Editing a minibinder against a PIN family toxin

The target is the PIN family toxin component of a toxin-antitoxin system from Chryseotalea sp. WA131a.

Target sequence: MMKRNFFVFDTNALISAFLVKNSTSDKAFRKAIERGALAISEAAITEFLEVLWRPKFDAYFTPEERIEIIKEVERYAVTFSASEHINASTDPDDNLFLELALAANADCIISGDPHLRTLHPFRGIPIYSASDFLRLF

Starting binder sequence: QEELEREEEQFAKFWSPFSKYMMKPIKESKKEMEKELEELEKSGGDSEEVEEEMEEIREKFRKERVKEAKKLLRDLRRVRKEMKRLQ

In silico complex, binder last:
């Protein structure tokens, strides 16, 4: 019996997926939604939107493009509510992705952040770079 | 596969009449910010104080756009649920 796959992208990995067409991050995102779904939480989507609207991205995204990104995320994401509090990283922004991955019983976390990557595997959940994800899935 | 494509075509049709309305607050927030920044530059105050105030205005409107973006996401999810209920 096949179960549905769920993938967690940290914020930078998800932003990167929309930044450059055919990049490693873009390919990882497309593979993830082909093989299953993007897992999100209220905390993760809040951080994603906060980052997406940082001034440094004004040179890369028009308002219309940012709206299209929101539509893409809605289309392919499934929402989970994290209930377990995780304090495995000193960075609170990292812990929210660990909490989300546990709530979703995620197949992996995709991240280029060294702080998250050094926690691999987290309670049996792999933490891959985008390139590792493409190679291994 | 055909079911998923048909579902997305129906969502696009269901969403299309509302899309301008739901996206308008985000687009107008940028225009409103630009007006406030322009008015502040015309005031001719001390350049260090003006720069600091301009950053405060940019951050105010950035937070507003994030709030409206979260609302847009919720609205899209509501529309999708309603479309599926009607099927």
């Amino acid at each position: 019996m096949m179960k549905r796959n769920f993938f967690v992208f940290d914020t930078n990995a998800l932003i990167s997926a929309f930044l450059v067409k055919n990049s490693t991050s873009d390919k990882a995102f497309r593979k993830a939604i082909e093989r299953g779904a993007l897992a999100i939480s209220e905390a993760a989507i809040t951080e994603f939107l906060e980052v997406l609207w940082r001034p440094k991205f004004d040179a890369y995204f028009t308002p219309e493009e940012r709206i299209e990104i929101i539509k893409e995320v809605e289309r392919y994401a499934v929402t989970f509510s994290a209930s377990e509090h995780i304090n495995a990283s000193t960075d609170p922004d990292d812990n929210l992705f660990l909490e989300l991955a546990l709530a979703a019983n995620a197949d992996c976390i995709i991240s280029g952040d060294p702080h998250l990557r050094t926690l691999h595997p987290f309670r049996g959940i792999p933490i891959y770079s985008a390139s590792d994800f493409l190679r291994l899935f | 596969q055909e079911e998923l494509e048909r579902e997305e075509e129906q969502f696009a049709k269901f969403w299309s009449p509302f899309s301008k309305y739901m996206m308008k607050p985000i687009k107008e927030s940028k225009k409103e910010m630009e007006k406030e920044l322009e008015e502040l530059e015309k005031s001719g105050g001390d350049s260090e104080e003006v720069e600091e105030e301009m950053e405060e205005i940019r951050e105010k409107f950035r937070k507003e756009r994030v709030k409206e973006a979260k609302k847009l996401l919720r609205d899209l999810r509501r529309v999708r649920k309603e479309m599926k209920r009607l099927q």

Every structure and every effect on binding described here is a computed prediction rather than a measurement.

1. The first mutant combines Ser19→Gly and Met23→Leu in the binder's first helix. Ser19 has no stable target contact, while Met23 rests against target Ile67. Predicted affinity decreases, so the starting sequence remains the working design. Leu23 still meets target Ile67, and the contacts do not explain the loss, though glycine may loosen the helix.

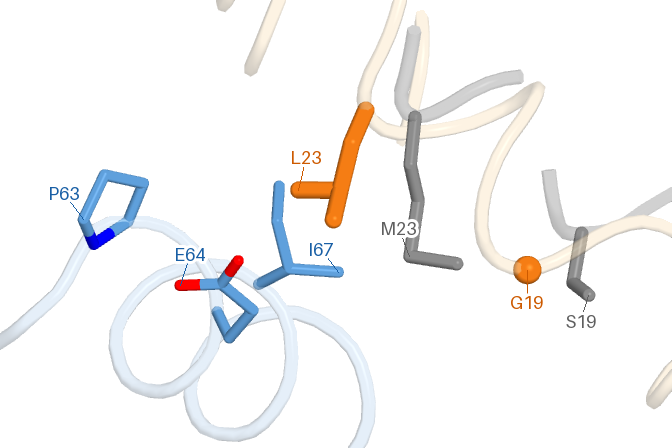
Met23→Leu and Ser19→Gly with target Pro63, Glu64 and Ile67; old side chains are gray, new ones orange and target residues blue. These views use one predicted model apiece and draw its polar contacts as dashes; the description keeps to bonds found in a majority of the models.

2. Arg65→Ser and Arg80→Lys alter the second helix, where Arg65 lies against target Trp53 and Arg80 forms a salt bridge with target Glu74. Predicted binding is greatly reduced, and both edits are dropped. The binder has no reliable placement on the target, perhaps because serine cannot cover the tryptophan ring or lysine pairs differently with the glutamate.

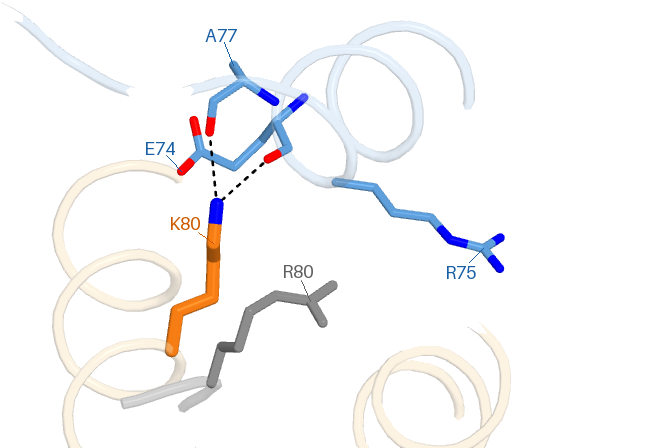
Arg80→Lys beside target Glu74 and Arg75.

3. Glu8→Arg reverses a charge paired with target Arg75, and Ala69→Tyr enlarges a residue touching target Leu49 and Trp53. The pair is predicted to weaken binding sharply and is discarded. No dependable bound structure emerges. Repulsion between arginines and crowding by the tyrosine ring are both plausible causes.

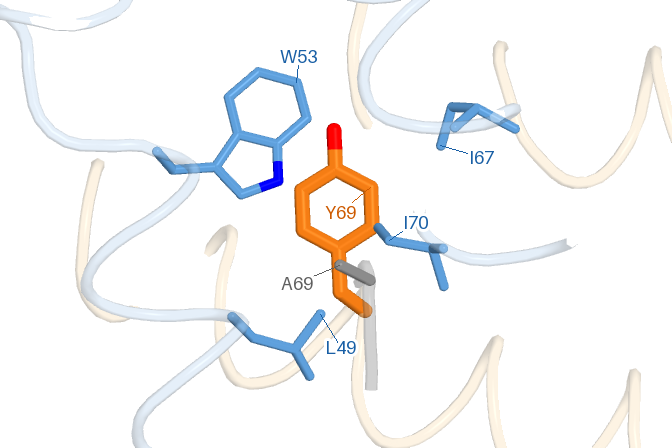
Ala69→Tyr among target Leu49, Trp53, Ile67 and Ile70.

4. Arg65→Leu changes a neighbour of target Trp53, while Leu72→Trp replaces a side chain nestled against target Ile67 and Ile70. Predicted affinity decreases steeply, and the working design stands. The new contacts are uncertain. Leucine may lack arginine's reach, or tryptophan may be too bulky to fit against the isoleucines.

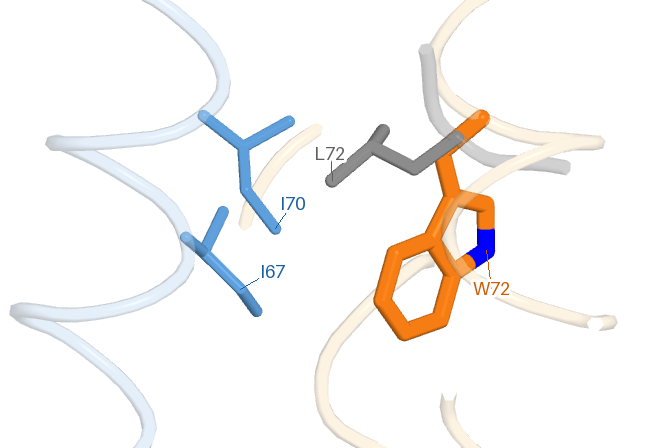
Leu72→Trp with target Ile67 and Ile70.

5. In the mutant with Phe11→Lys and Ala69→Trp, the original phenylalanine only grazes target Glu74, and the alanine meets target Leu49 and Trp53. Predicted binding is much reduced, so neither edit stays. The complex is poorly defined, and a large ring in the space of a methyl group could be holding the helix off the target.

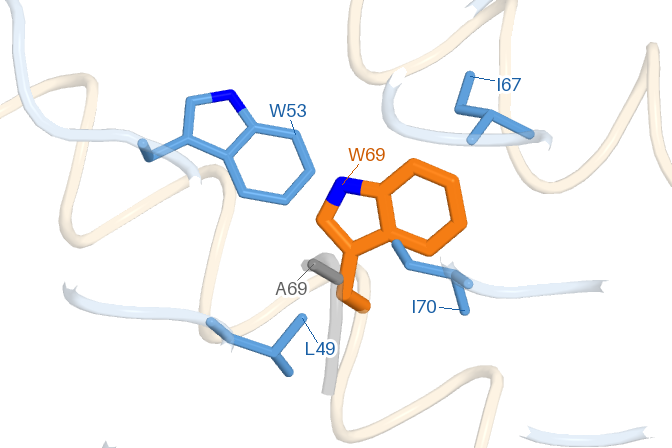
Ala69→Trp, overlaid on the earlier design's pose, with target Leu49, Trp53, Ile67 and Ile70.

6. Ala69→His, next to target Leu49 and Trp53, comes with Leu73→Phe, at a contact with target Ile45 and Ile70. A large decrease in predicted affinity rules the pair out. The binder's position is uncertain, but either rigid ring might fit this hydrophobic surface less well than the aliphatic group it replaces.

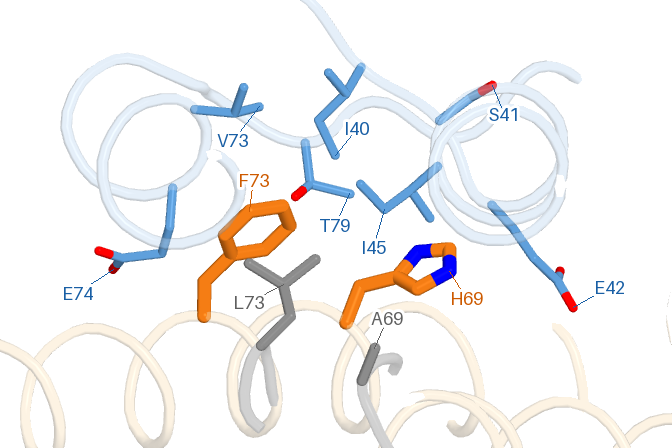
Leu73→Phe and Ala69→His, with target residues including Ile40, Ile45, Val73 and Glu74.

7. Lys27→Leu removes a positive charge touching target Glu64, and Ala69→Val adds a branch facing target Leu49 and Trp53. Together they are predicted to weaken binding greatly and are set aside. No reliable arrangement is found. Even valine may be too large here, although the lost charge could also matter.

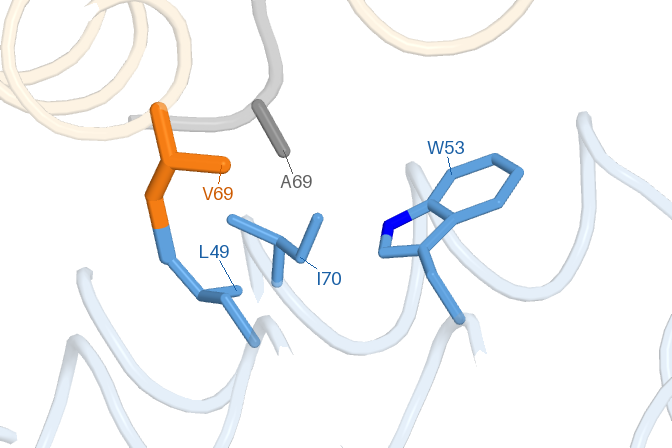
Ala69→Val with target Leu49, Trp53 and Ile70.

8. Met23→Leu is now paired with Arg58→Gln. Met23 touches target Ile67, and Arg58 has no lasting target contact. Predicted affinity increases greatly, and this mutant becomes the working design. Leu23 fits against target Pro63, Glu64 and Ile67. Binder Phe11 now meets target Lys71, and binder Trp15 lies on target Ile67 and hydrogen-bonds to target Glu68. In exchange, binder Ile26 leaves target Ile67, and binder Lys70 loses its polar links to target Glu42 and Thr46. The first helix seems better seated, but leucine alone cannot take the credit, since it also appears in mutant 1.

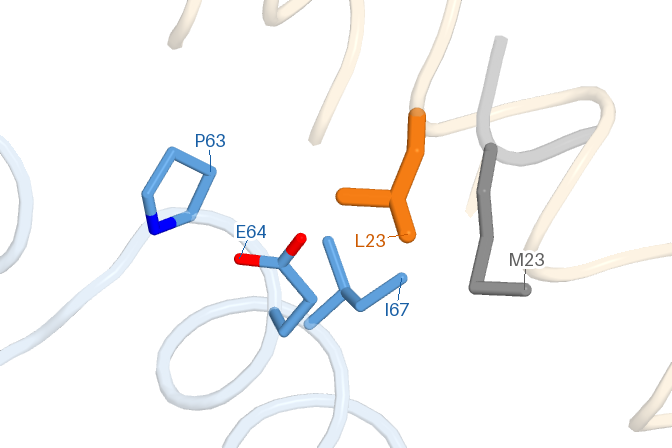
Met23→Leu with target Pro63, Glu64 and Ile67.

9. Met22→Leu and Lys71→Gln change binder residues that make no consistent contact with the target. Predicted binding is strongly reduced, and the edits are dropped. The new side chains also stay off the target. Binder Lys70 regains its links to target Glu42 and Thr46, but binder Phe11 and Trp15 lose their recently gained contacts, suggesting an indirect shift of the first helix.

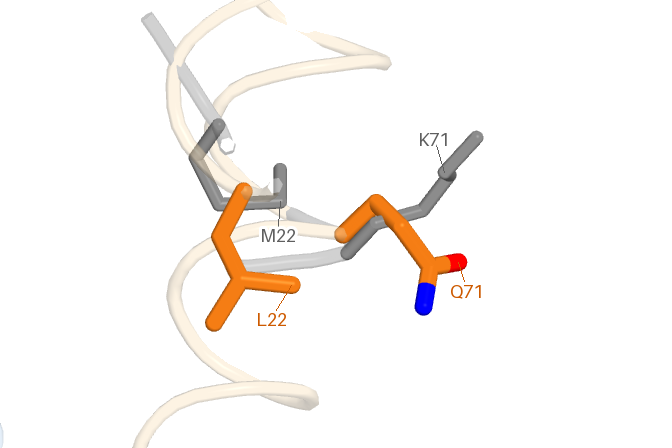
Met22→Leu and Lys71→Gln, with the old binder overlaid on the new pose and no target residue close enough to draw.

10. Gln1→Leu, at the binder's tip, accompanies Met22→Leu, and neither original residue engages the target. Predicted affinity falls far below that of the working design, which is retained. Binder Arg77 gains contact with target Glu74, yet the same Phe11 and Trp15 contacts disappear. The edit shared with mutant 9 suggests that Met22 helps position the first helix.

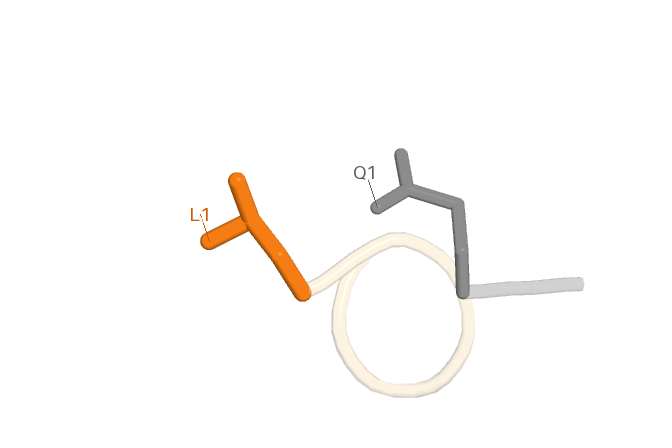
Gln1→Leu, with the old binder overlaid on the new pose and no target residue nearby.

11. Ser19→Val alters a residue that now brushes target Ile67, and Arg65→Phe alters one lying on target Trp53. The combination is predicted to weaken binding severely and is not kept. With no trustworthy complex, the cause is unclear. Phenylalanine may not mimic arginine's flexible, charged contact with the ring, and valine is poorly suited to helices.

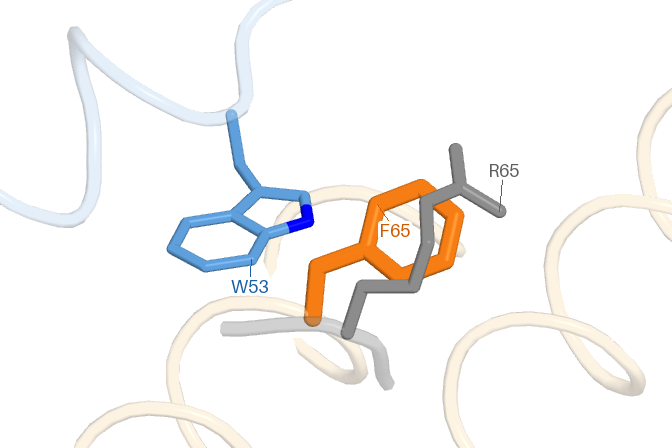
Arg65→Phe beside target Trp53.

12. Leu73→Met comes with Arg77→His. Leu73 touches target Ile45, Ile70 and Glu74, while Arg77 forms a salt bridge with target Glu42 and a hydrogen bond with target Thr79. Predicted binding is greatly reduced, so both edits are rejected. Met73 adds target Val73 to the old contacts, His77 hydrogen-bonds to target Glu74, and binder Lys70 reconnects with target Glu42 and Thr46. These gains apparently cannot replace arginine's reach and charge or leucine's shape.

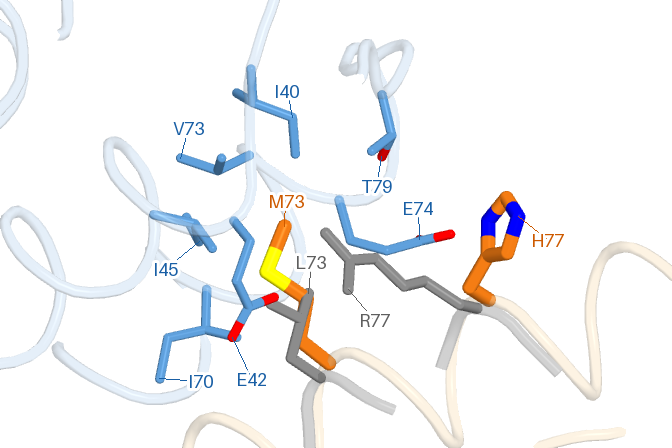
Leu73→Met and Arg77→His with target Glu42, Ile45, Ile70, Val73, Glu74 and Thr79.

13. Arg6→Lys and Val79→Tyr edit one position in each helix, neither in steady contact with the target. Predicted binding is improved, and both edits join the working design. Neither new residue engages the target. Binder Arg62 gains contact with target Arg54, while binder Lys70 eases off target Thr46 and Leu49, and binder Arg77 loses its hydrogen bond to target Thr79. These shifts do not clearly explain the gain.

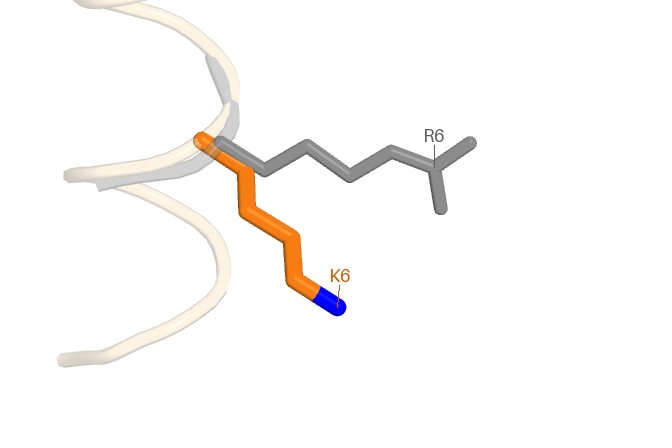
Arg6→Lys, with no target residue close enough to draw.

14. Arg62→Ile is combined with Ala69→Ile. Arg62 holds target Glu50 through a salt bridge and a backbone hydrogen bond, and leans on target Trp53 and Arg54. Ala69 meets target Leu49 and Trp53. Predicted affinity decreases sharply, leaving the working design as it is. The binder cannot be placed reliably. Isoleucine lacks arginine's polar groups and probably overfills the alanine's space.

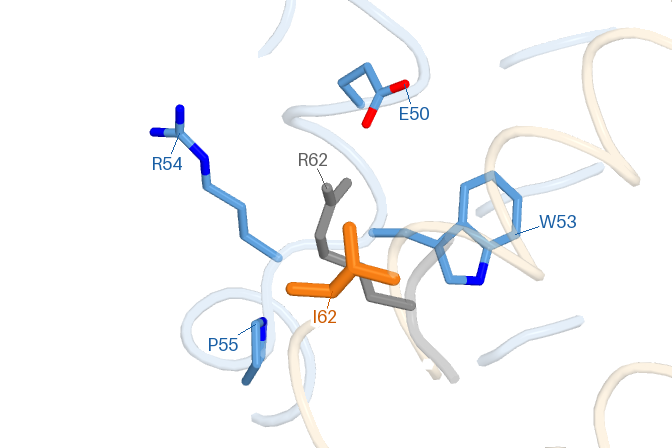
Arg62→Ile, overlaid on the earlier design's pose, with target Glu50, Trp53, Arg54 and Pro55.

15. Lys30→Ile and Lys70→Leu swap charges for hydrophobic groups. Lys30 has no regular target partner, and Lys70 only skims target Thr46, Leu49 and Glu50. The edits are predicted to weaken binding greatly and are discarded. Ile30 reaches target Pro63 and Leu70 settles on target Thr46 and Leu49, but binder Arg62 loses its packing against target Arg54, as does binder Arg80 against target Glu74 and Arg75. Local gains may come at the expense of fit at the interface's ends.

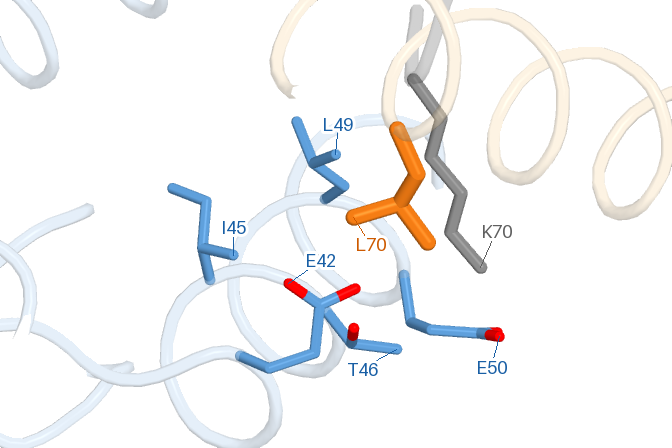
Lys70→Leu with target Glu42, Thr46, Leu49 and Glu50.

16. Pro17→Ile replaces a residue with no stable target contact, and Ala69→Ile replaces the methyl group against target Leu49 and Trp53. Predicted binding is much reduced, and neither edit is carried forward. As with the other substitutions of Ala69, the bound arrangement is uncertain. Crowding is the likely common cause, though removing proline could also reshape the first helix.

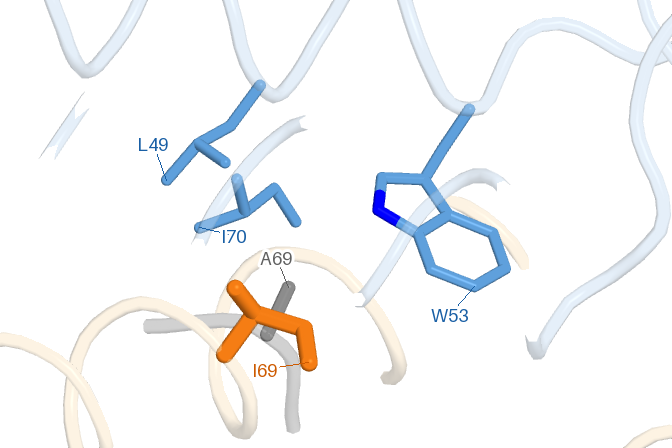
Ala69→Ile with target Leu49, Trp53 and Ile70.

17. Arg62→Ile is paired with Met83→Leu. Arg62 engages target Glu50, Trp53 and Arg54, whereas Met83 lies outside the interface. There is a large decrease in predicted affinity, and the pair is dropped. No well-defined complex results. Because Ala69 is intact here, the loss of arginine's interactions is the likelier explanation.

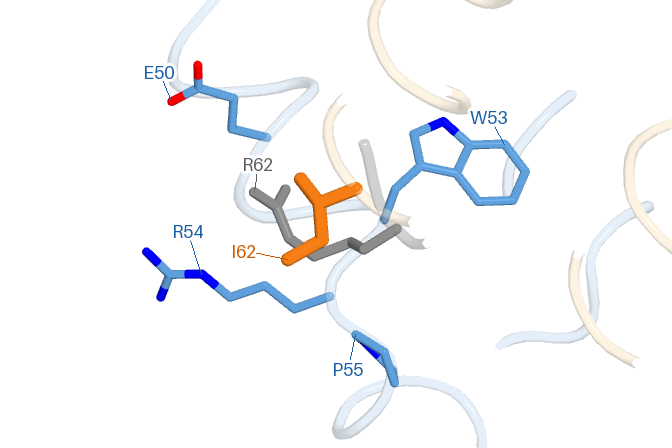
Arg62→Ile with target Glu50, Trp53, Arg54 and Pro55.

18. Ser19→Gly trims a residue lightly touching target Ile67, and Arg65→Lys keeps a positive charge at the contact with target Trp53. Predicted binding is severely reduced, so the working design stays. The new contacts cannot be read with confidence. Arginine's flat guanidinium group may suit the ring better than lysine's amine does, but the glycine, also present in mutant 1, may share the blame.

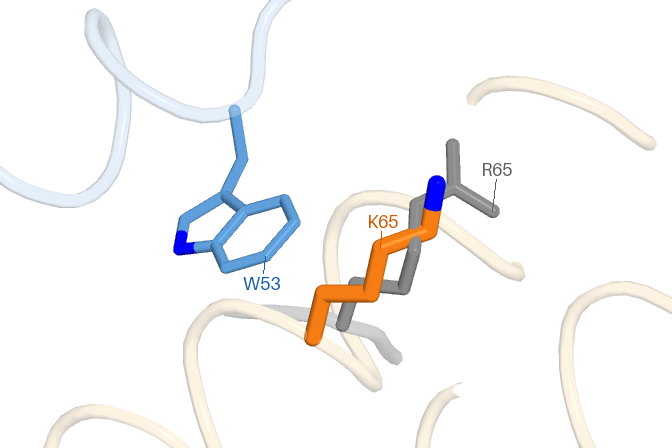
Arg65→Lys beside target Trp53.

19. Glu8→Leu replaces the salt-bridge partner of target Arg75, and Val66→Phe enlarges a residue set against target Leu49, Glu50 and Trp53. Predicted affinity decreases greatly, and the edits are not kept. The binder finds no convincing placement, possibly because the charge pair is gone or the ring crowds the valine's site.

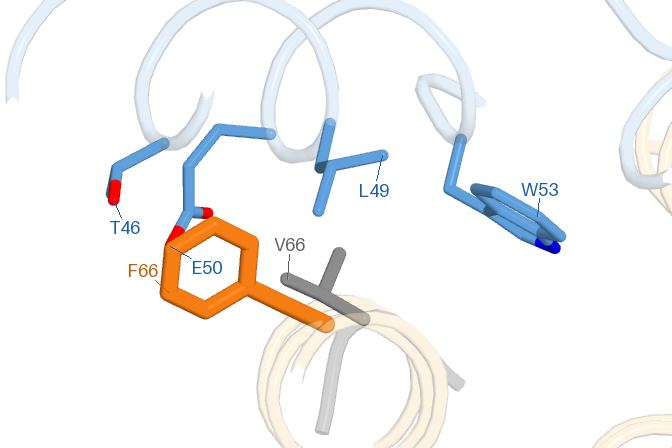
Val66→Phe, overlaid on the earlier design's pose, with target Thr46, Leu49, Glu50 and Trp53.

The best design overall is mutant 13, which carries Arg6→Lys, Met23→Leu, Arg58→Gln and Val79→Tyr. Its predicted binding is greatly improved over the start, and its interface is modelled with confidence.

Final binder sequence: QEELEKEEEQFAKFWSPFSKYMLKPIKESKKEMEKELEELEKSGGDSEEVEEEMEEIQEKFRKERVKEAKKLLRDLRRYRKEMKRLQ

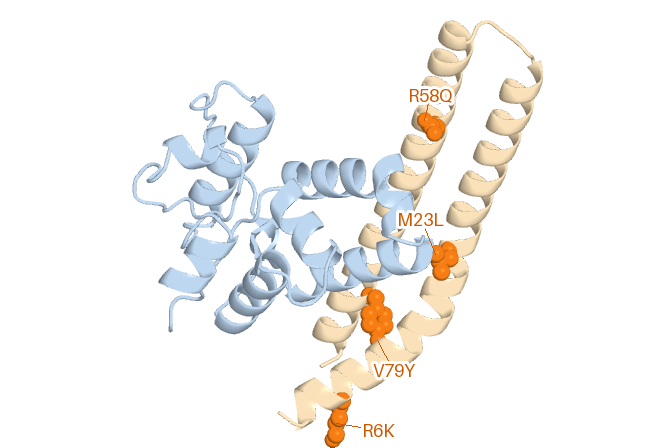
The final complex, with the target pale blue, the binder pale orange and the side chains that differ from the start as orange spheres.

The predictions favor a binder that covers the target's hydrophobic patch with compact aliphatic side chains. On the second helix, Val66 and Ala69 meet target Leu49 and Trp53, while Leu72, Leu73 and Leu76 span target Ile45, Ile67, Ile70, Lys71 and Glu74. On the first helix, Leu23 and the aromatic Phe11 and Trp15 follow the target from Pro63 to Lys71, and Ile26 touches target Trp53.

Around this core, they favor complementary charges: binder Arg62, Arg77, Arg80 and Lys27 pair with target Glu50, Glu42, Glu74 and Glu64, respectively, and binder Glu8 pairs with target Arg75. Arginine also appears preferred at binder position 65, against target Trp53.

Because the edits come in pairs, preferences at single positions remain inferences. With that caution, the predictions argue against enlarging the binder's Ala69, putting aromatic rings at its positions 66, 72 or 73, replacing its interface arginines, trading its charged residues for hydrophobic ones, or introducing Gly19 or Leu22.